# Changing a nanobody's interface with a Parabacteroides winged helix-turn-helix protein

The starting design is a 122-residue nanobody that sits against a winged helix-turn-helix domain-containing protein from Parabacteroides, using both its CDR loops and its framework.

Target sequence: MLKVLSPKDFKLLYQLSEPLNQPVSREKLFQEIWEGKEAHDSLNNSISRLRKLLERDTTLSIDAVKGVGYILQKKTYSPHRN

Starting nanobody: EVQVVESGGGLVQPGGSLRLSCAASGFTSGERILLMGWYRQAPGNQHERVAIILEKGLTIYPDSVKGRFTISRDNAKNTGYLQMNSLKSEDTAVYYCATATYKGEDELTDYWGQGTQVTVSS

This is the structural model for those sequences.
Amino acid sequence: MLKVLSPKDFKLLYQLSEPLNQPVSREKLFQEIWEGKEAHDSLNNSISRLRKLLERDTTLSIDAVKGVGYILQKKTYSPHRN
Amino acid sequence: EVQVVESGGGLVQPGGSLRLSCAASGFTSGERILLMGWYRQAPGNQHERVAIILEKGLTIYPDSVKGRFTISRDNAKNTGYLQMNSLKSEDTAVYYCATATYKGEDELTDYWGQGTQVTVSS
């Protein structure tokens, strides 16, 4: 049976997309998704799954921001006339 | 209970276009759709994700359909659309609409339609 994202994966995607193109701190992600627990492994696994979700769309990326957290970037810079 | 119904499938020639609709209804108080997606399955294959749109408008497409397919949604009507252009025979599949619906208390529930057949054949 195919599923949409897990609840935590979706919450992560939503947190990163709510301030698209702006870093979201690890501390905020732990607070919002893991009840303040420093769930570094769970966060890393969820980031990995989201990167796989996005991997076939070259206008999107999730990048680590050293010492801060993660940023979901969308490249609106396109030479198409549409 | 939330129900998801697809429409707009059919038979079309290669290079043609179709527009699929996804109507979601039956929401209780506080329920809202955080993500709508279109998935497809051809015989003998697993479901393939072909488009996702988040409540705030972020869209995600695999390269196989990027530039040809466009997902959109009308949040006021709880309706999504998939515009499919430049169709190819490999696009032949049953197309499913799916939603990730927020139900409060940090619960998300997936709802799937029954599918609509798209056949691209000369």

Numbering runs sequentially along each chain. CDR1 and CDR3 gather around target Phe10, while CDR2 reaches from target Tyr14 and Glu18 across to Asp57. The framework rests on target Leu2, Leu53 and Arg56, and binder Lys66 forms a salt bridge with target Asp57.

All structures and binding changes described here are predictions, not measurements.

## T59N

Binder Thr59 in CDR2 grazes target Asp57, Leu60 and Lys74. With asparagine, computed binding is essentially unchanged, so the starting design remains the current lead. The new side chain is just as peripheral.

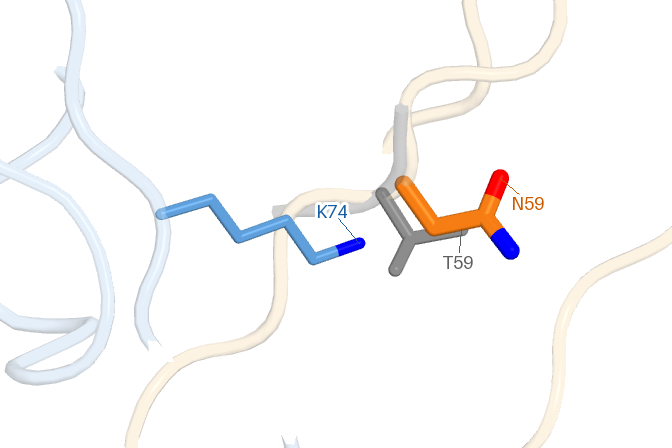
T59N near target Lys74, with the old side chain gray, the new one orange and the target residue blue. Here and below, any dashes link polar atoms that lie close in one sampled model; only those that persist from model to model count as bonds in the text.

## L35Y, T59Y and A98E

Besides Thr59, this candidate changes CDR1 Leu35, which lies against target Val4 and Phe10, and CDR3 Ala98, which has no stable target contact. It is a poorer predicted binder and is dropped. It cannot be placed reliably on the target, and no single change can be blamed.

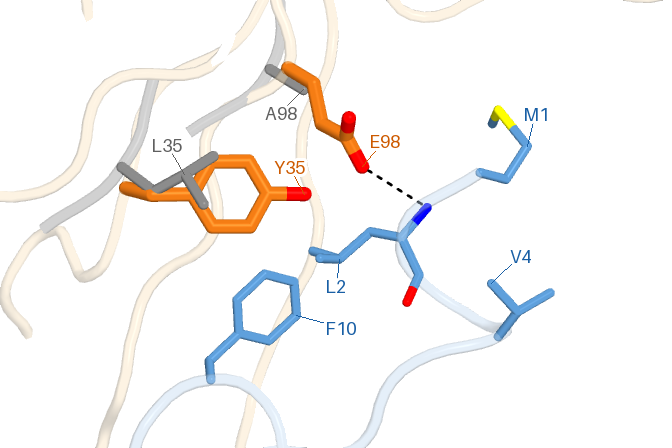
L35Y and A98E with target Met1, Leu2, Val4 and Phe10.

## K56H

In CDR2, Lys56 rests on target Tyr14 and forms a salt bridge with Glu18. Predicted affinity is higher with histidine, and this candidate becomes the current lead. His56 hydrogen-bonds to target Ser17 and fits against Ser17 and Glu18. That fit may outweigh the loss of both its own salt bridge and the one between binder Asp106 and target Lys11.

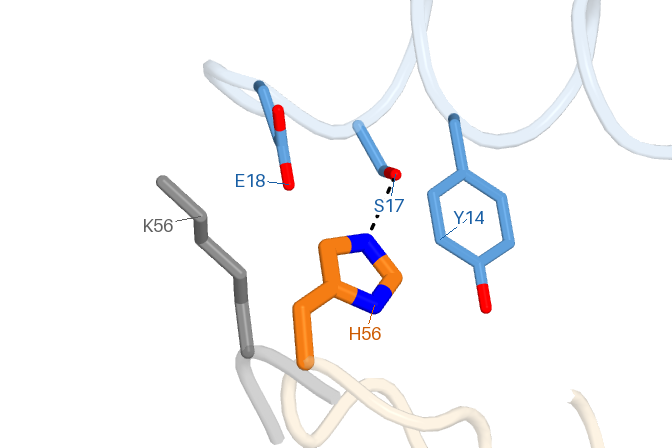
K56H with target Tyr14, Ser17 and Glu18.

## D110M

In the current lead, CDR3 Asp110 touches target Leu2 and hydrogen-bonds to its backbone. Computed binding goes down with methionine, so aspartate stays. Met110 finds no lasting partner, which may explain the decline.

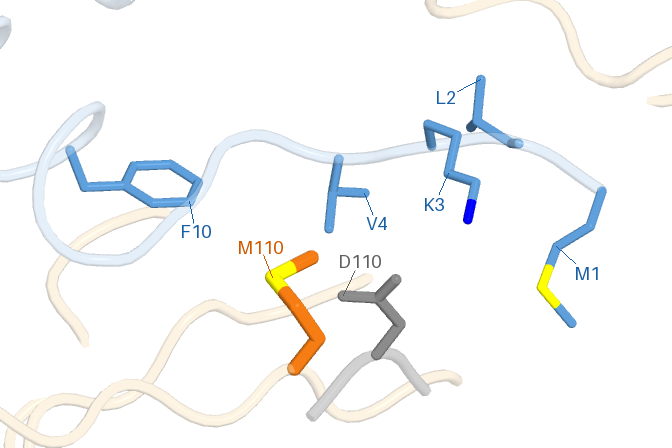
D110M with target Leu2, Lys3, Val4 and Phe10.

## L54Y, I60L and Y61R

Within CDR2, Leu54 contacts target Leu13, and Ile60 sits among target Leu53, Leu54, Asp57 and Leu60. Binder Tyr61 makes a backbone hydrogen bond to target Asp57. The candidate is far inferior by the score and is discarded. No dependable complex emerges; disrupted hydrophobic packing is plausible, but the changes cannot be separated.

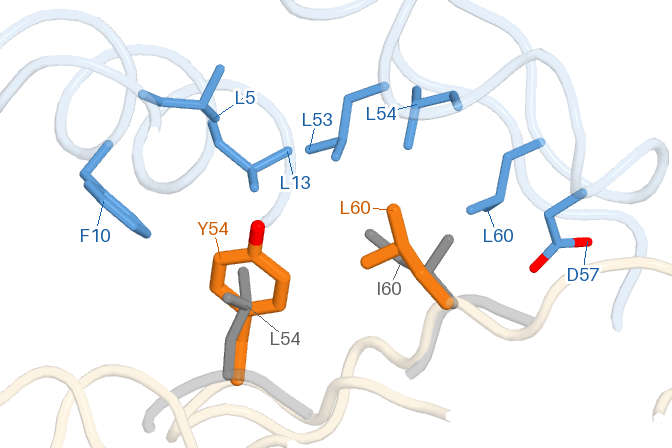
I60L and L54Y with target Leu13, Leu53, Leu54, Asp57 and Leu60.

## H56R

Binder His56 lies against target Ser17 and Glu18, hydrogen-bonding to the serine. The predicted effect of arginine is negative, and histidine is retained. Arg56 restores the salt bridge to Glu18 but gives up Ser17. As with lysine, a long cationic side chain seems to suit this site less than a compact polar ring.

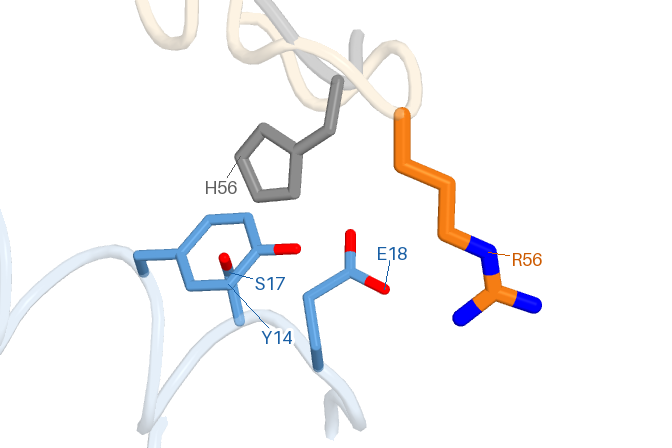
H56R with target Tyr14, Ser17 and Glu18.

## D110N

Asparagine removes the charge of binder Asp110, which bonds to the backbone of target Leu2. Predicted affinity holds about level, and the current lead stands. Asn110 still touches Leu2 without the hydrogen bond, while binder His56 loses its packing against target Ser17. Set beside methionine, this suggests that a short polar side chain matters more than charge.

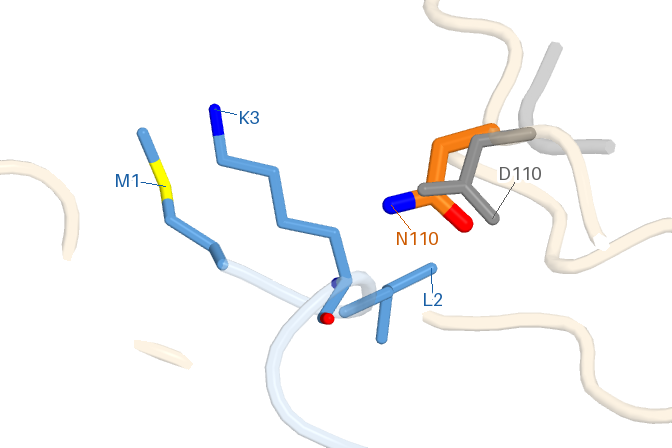
D110N with target Met1, Leu2 and Lys3.

## Y61L

CDR2 Tyr61 engages target Asp57 through a backbone hydrogen bond. The leucine candidate is a better predicted binder and becomes the current lead. Leu61 makes the same bond, so the contacts do not explain the gain.

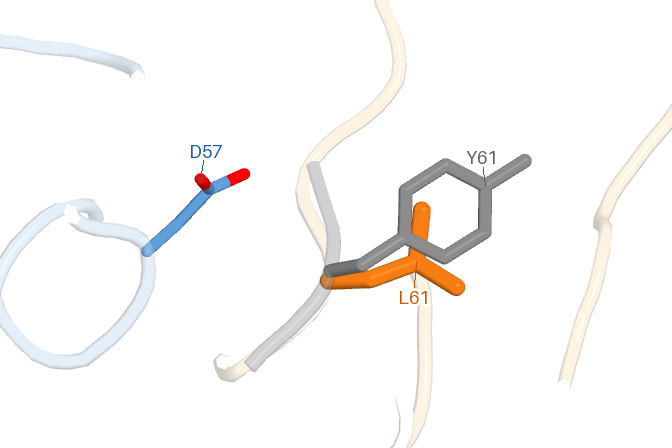
Y61L with target Asp57.

## Y102F

CDR3 Tyr102 only brushes target Lys11. Removing its hydroxyl has a neutral predicted effect, and the current lead is kept. Phe102 settles against target Pro7, a nonpolar contact that apparently adds little here.

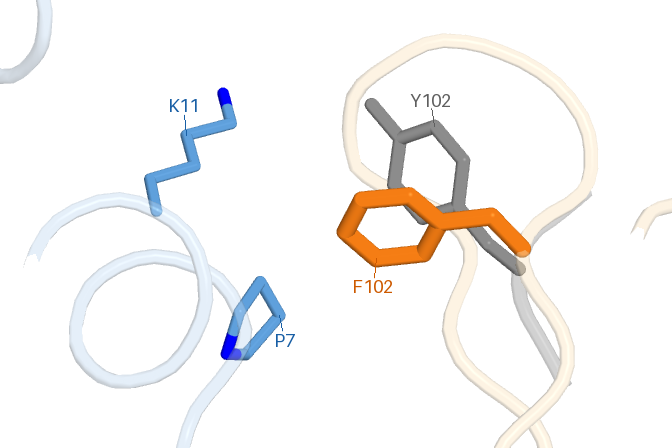
Y102F with target Pro7 and Lys11.

## L34V

CDR1 Leu34 leans on target Phe10 and makes a backbone hydrogen bond to Tyr14. Valine is comparable by the score and is not adopted. It still reaches Phe10. Binder Leu35, Leu54 and Ile60 lose some packing, while binder Lys66 gains contact with target Tyr77, perhaps in compensation.

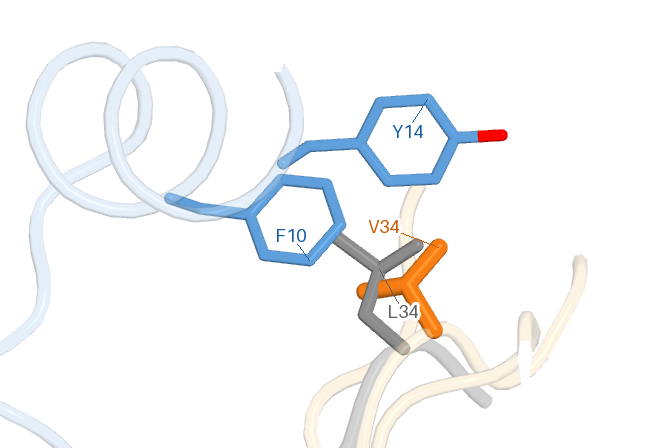
L34V with target Phe10 and Tyr14.

## L58F, A100F and D106W

CDR2 Leu58 skims target Leu13, Ser17, Leu20, Leu60 and Leu72. In CDR3, Ala100 contacts target Phe10, and Asp106 hardly reaches target Pro7. Computed binding stays much the same, and the changes are left behind.

Phe58 presses on target Ser17, Leu20, Leu60 and Leu72, Phe100 on target Val4 and Phe10, and Trp106 on target Lys8, Lys11 and Ile33. More contact evidently need not raise predicted affinity.

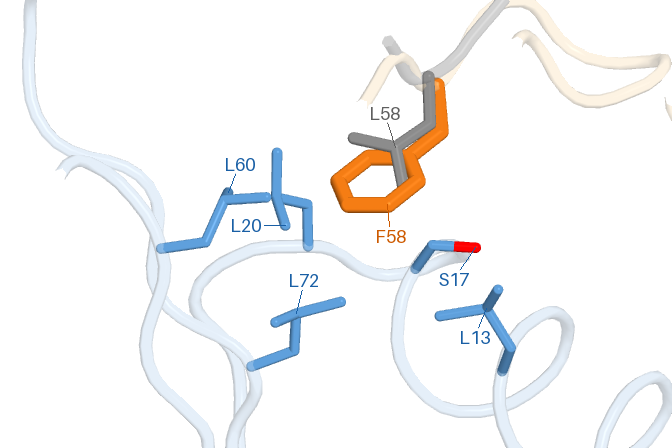
L58F with target Leu13, Ser17, Leu20, Leu60 and Leu72.

## L108F

CDR3 Leu108 covers target Pro7 and Phe10. Phenylalanine gives a similar predicted binder, so leucine stays. The ring meets the same partners, suggesting that either hydrophobic shape serves.

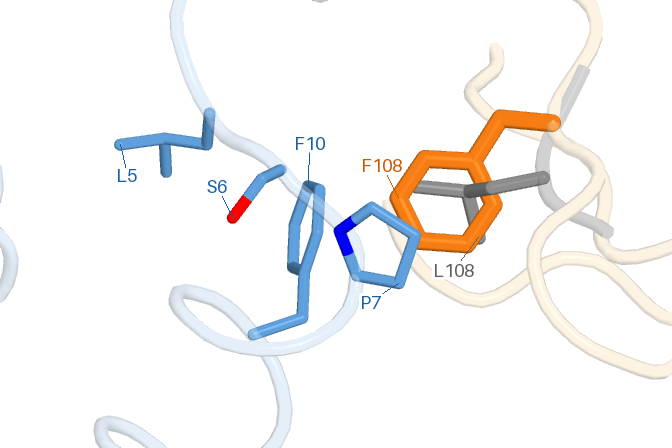
L108F with target Leu5, Ser6, Pro7 and Phe10.

## L34F, H56R and D110F

Binder Leu34 engages target Phe10 and Tyr14, and binder His56 engages target Tyr14 and Ser17. Binder Asp110 now only grazes target Leu2 and Lys3. Predicted affinity is much lower, and the candidate is rejected.

Phe34 contacts target Phe10 and Tyr14, Phe110 contacts target Leu2 and Phe10, and Arg56 again trades target Ser17 for a salt bridge to Glu18. Binder Leu54 and Ile60 lose some packing. Arginine, unfavorable alone, probably contributes, but the share of the phenylalanines is unknown.

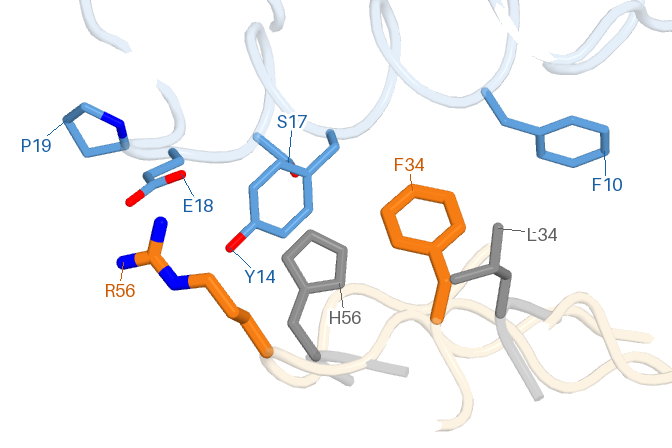
H56R and L34F with target Phe10, Tyr14, Ser17 and Glu18.

## H56D

Binder His56 nestles against target Tyr14 and hydrogen-bonds to Ser17. With aspartate, computed binding goes down sharply, and histidine stays. The model offers no trustworthy placement. Loss of the ring and repulsion from target Glu18 are plausible causes.

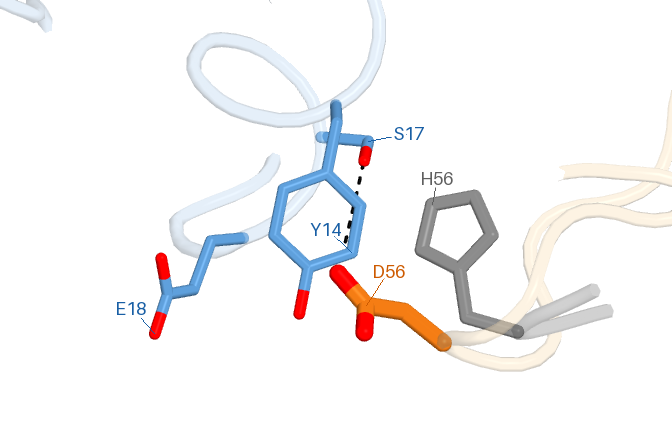
H56D with target Tyr14, Ser17 and Glu18.

## T59M

Binder Thr59 makes only glancing contact with target Asp57 and Leu60. Methionine is about equal by the score, leaving the current lead in place. It merely brushes those residues and target Lys74, so, as with asparagine, the position appears to contribute little.

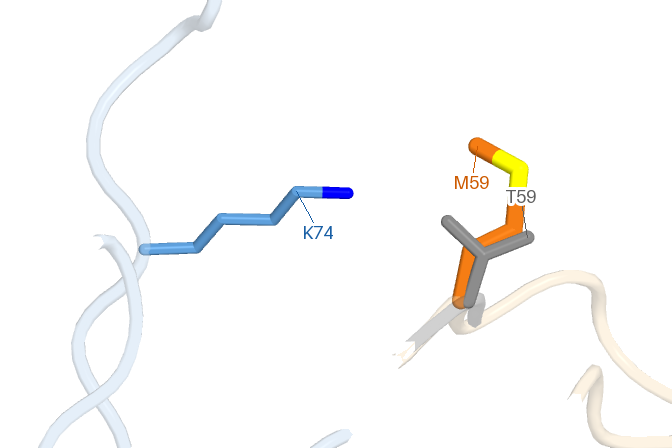
T59M with target Lys74.

## E55I

CDR2 Glu55 lies against target Tyr14 and makes a backbone hydrogen bond to it. The isoleucine candidate is superior by the score and becomes the current lead.

Ile55 touches target Phe10 and Tyr14 only lightly. Binder Leu35 shifts from target Phe10 to Val4 and Leu5, while binder Leu54 and Ile60 lose target Tyr14 and Leu53, respectively. These contacts do not clearly explain the gain, though removing a charge beside aromatic surface may help.

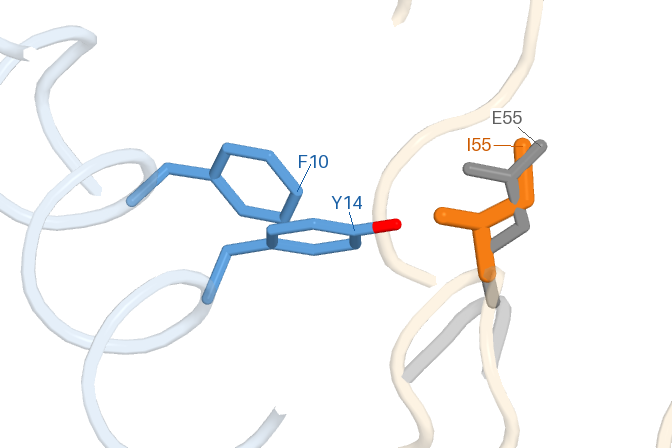
E55I with target Phe10 and Tyr14.

## L34K, Y102F and G104S

CDR1 Leu34 rests on target Phe10, whereas CDR3 Tyr102 and Gly104 have no persistent target contact. The predicted effect is positive, and all three changes enter the current lead.

Lys34 keeps the Phe10 contact, presumably through its hydrocarbon stem, and Ser104 remains unengaged. Phe102 lies against target Pro7, Phe10 and Lys11. Binder Glu105 gains a backbone hydrogen bond to target Lys11, binder Leu35 regains target Phe10, and binder Ala100 loses target Val4. CDR3 may be better seated, but Y102F alone was neutral in an earlier lead, and no single change can take the credit.

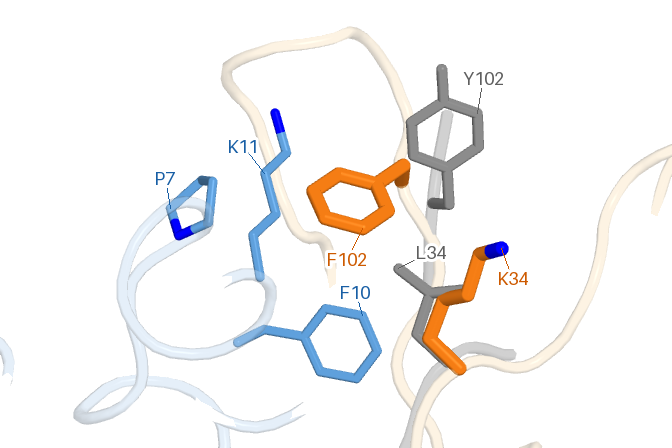
Y102F and L34K with target Pro7, Phe10 and Lys11.

## L61A

Binder Leu61 holds the backbone hydrogen bond to target Asp57. Alanine leaves predicted affinity about the same, and leucine is kept. The bond persists, suggesting that the earlier gain came from removing tyrosine more than from adding leucine.

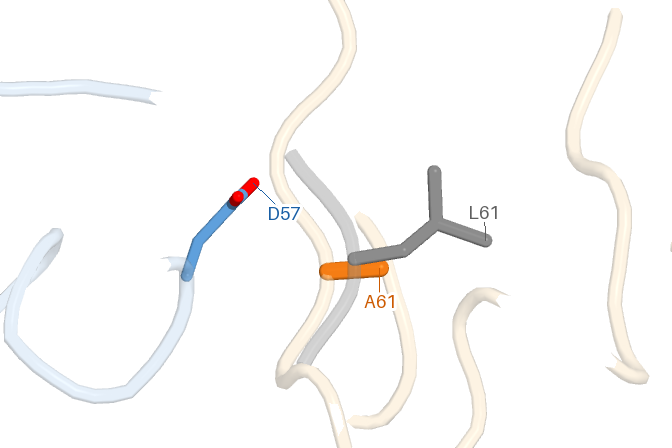
L61A with target Asp57.

## E105Q

CDR3 Glu105 bonds through its backbone to target Lys11. Computed binding hardly moves with glutamine, so the current lead stands. The bond survives, and binder Ile52, Ile60 and Leu108 gain packing against target Leu53, Asp57 and Leu5, respectively. The negative charge seems dispensable.

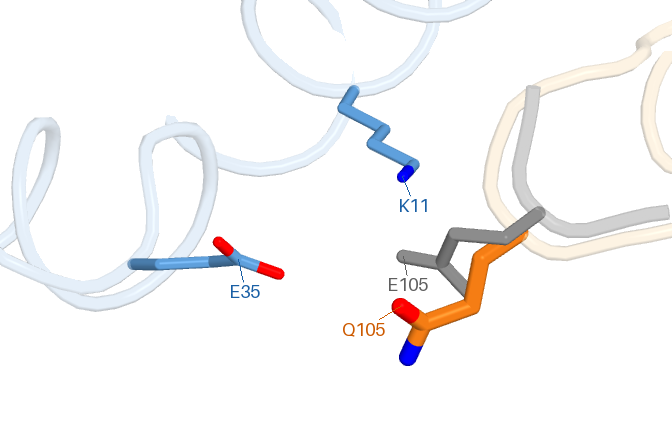
E105Q with target Lys11 and Glu35.

## The design with L34K, E55I, K56H, Y61L, Y102F and G104S

The best design overall carries these six changes. It is a far better predicted binder than the starting nanobody, and its interface is modelled with confidence.

Final sequence: EVQVVESGGGLVQPGGSLRLSCAASGFTSGERIKLMGWYRQAPGNQHERVAIILIHGLTILPDSVKGRFTISRDNAKNTGYLQMNSLKSEDTAVYYCATATFKSEDELTDYWGQGTQVTVSS

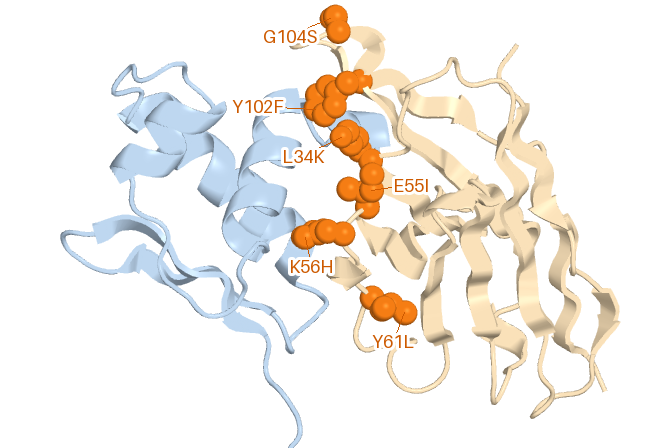
The whole final complex, with the target pale blue, the binder pale orange and side chains that differ from the start as orange spheres.

## What this target wants from a binder

The predictions favor nonpolar cover over the target helix bearing Pro7, Phe10, Leu13 and Tyr14. Binder Leu35, Leu54, Ile55, Leu58, Phe102 and Leu108 supply it, together with Lys34. At binder position 56, they favor histidine, which hydrogen-bonds to target Ser17.

Further along, binder Ile60 meets target Leu54 and Leu60, and framework Arg49 and Asp63 bond to the target backbone. Target Asp57 pairs with binder Lys66 and with the backbone of binder position 61, where leucine or alanine serves. Binder position 110 does best with a short polar side chain.

The predictions argue against aspartate, lysine or arginine at binder position 56, tyrosine at 61 and methionine at 110. They also disfavor the combinations that put tyrosine at 35 or 54, although those changes were never isolated. Extra aromatic bulk or another salt bridge does not by itself ensure higher predicted affinity.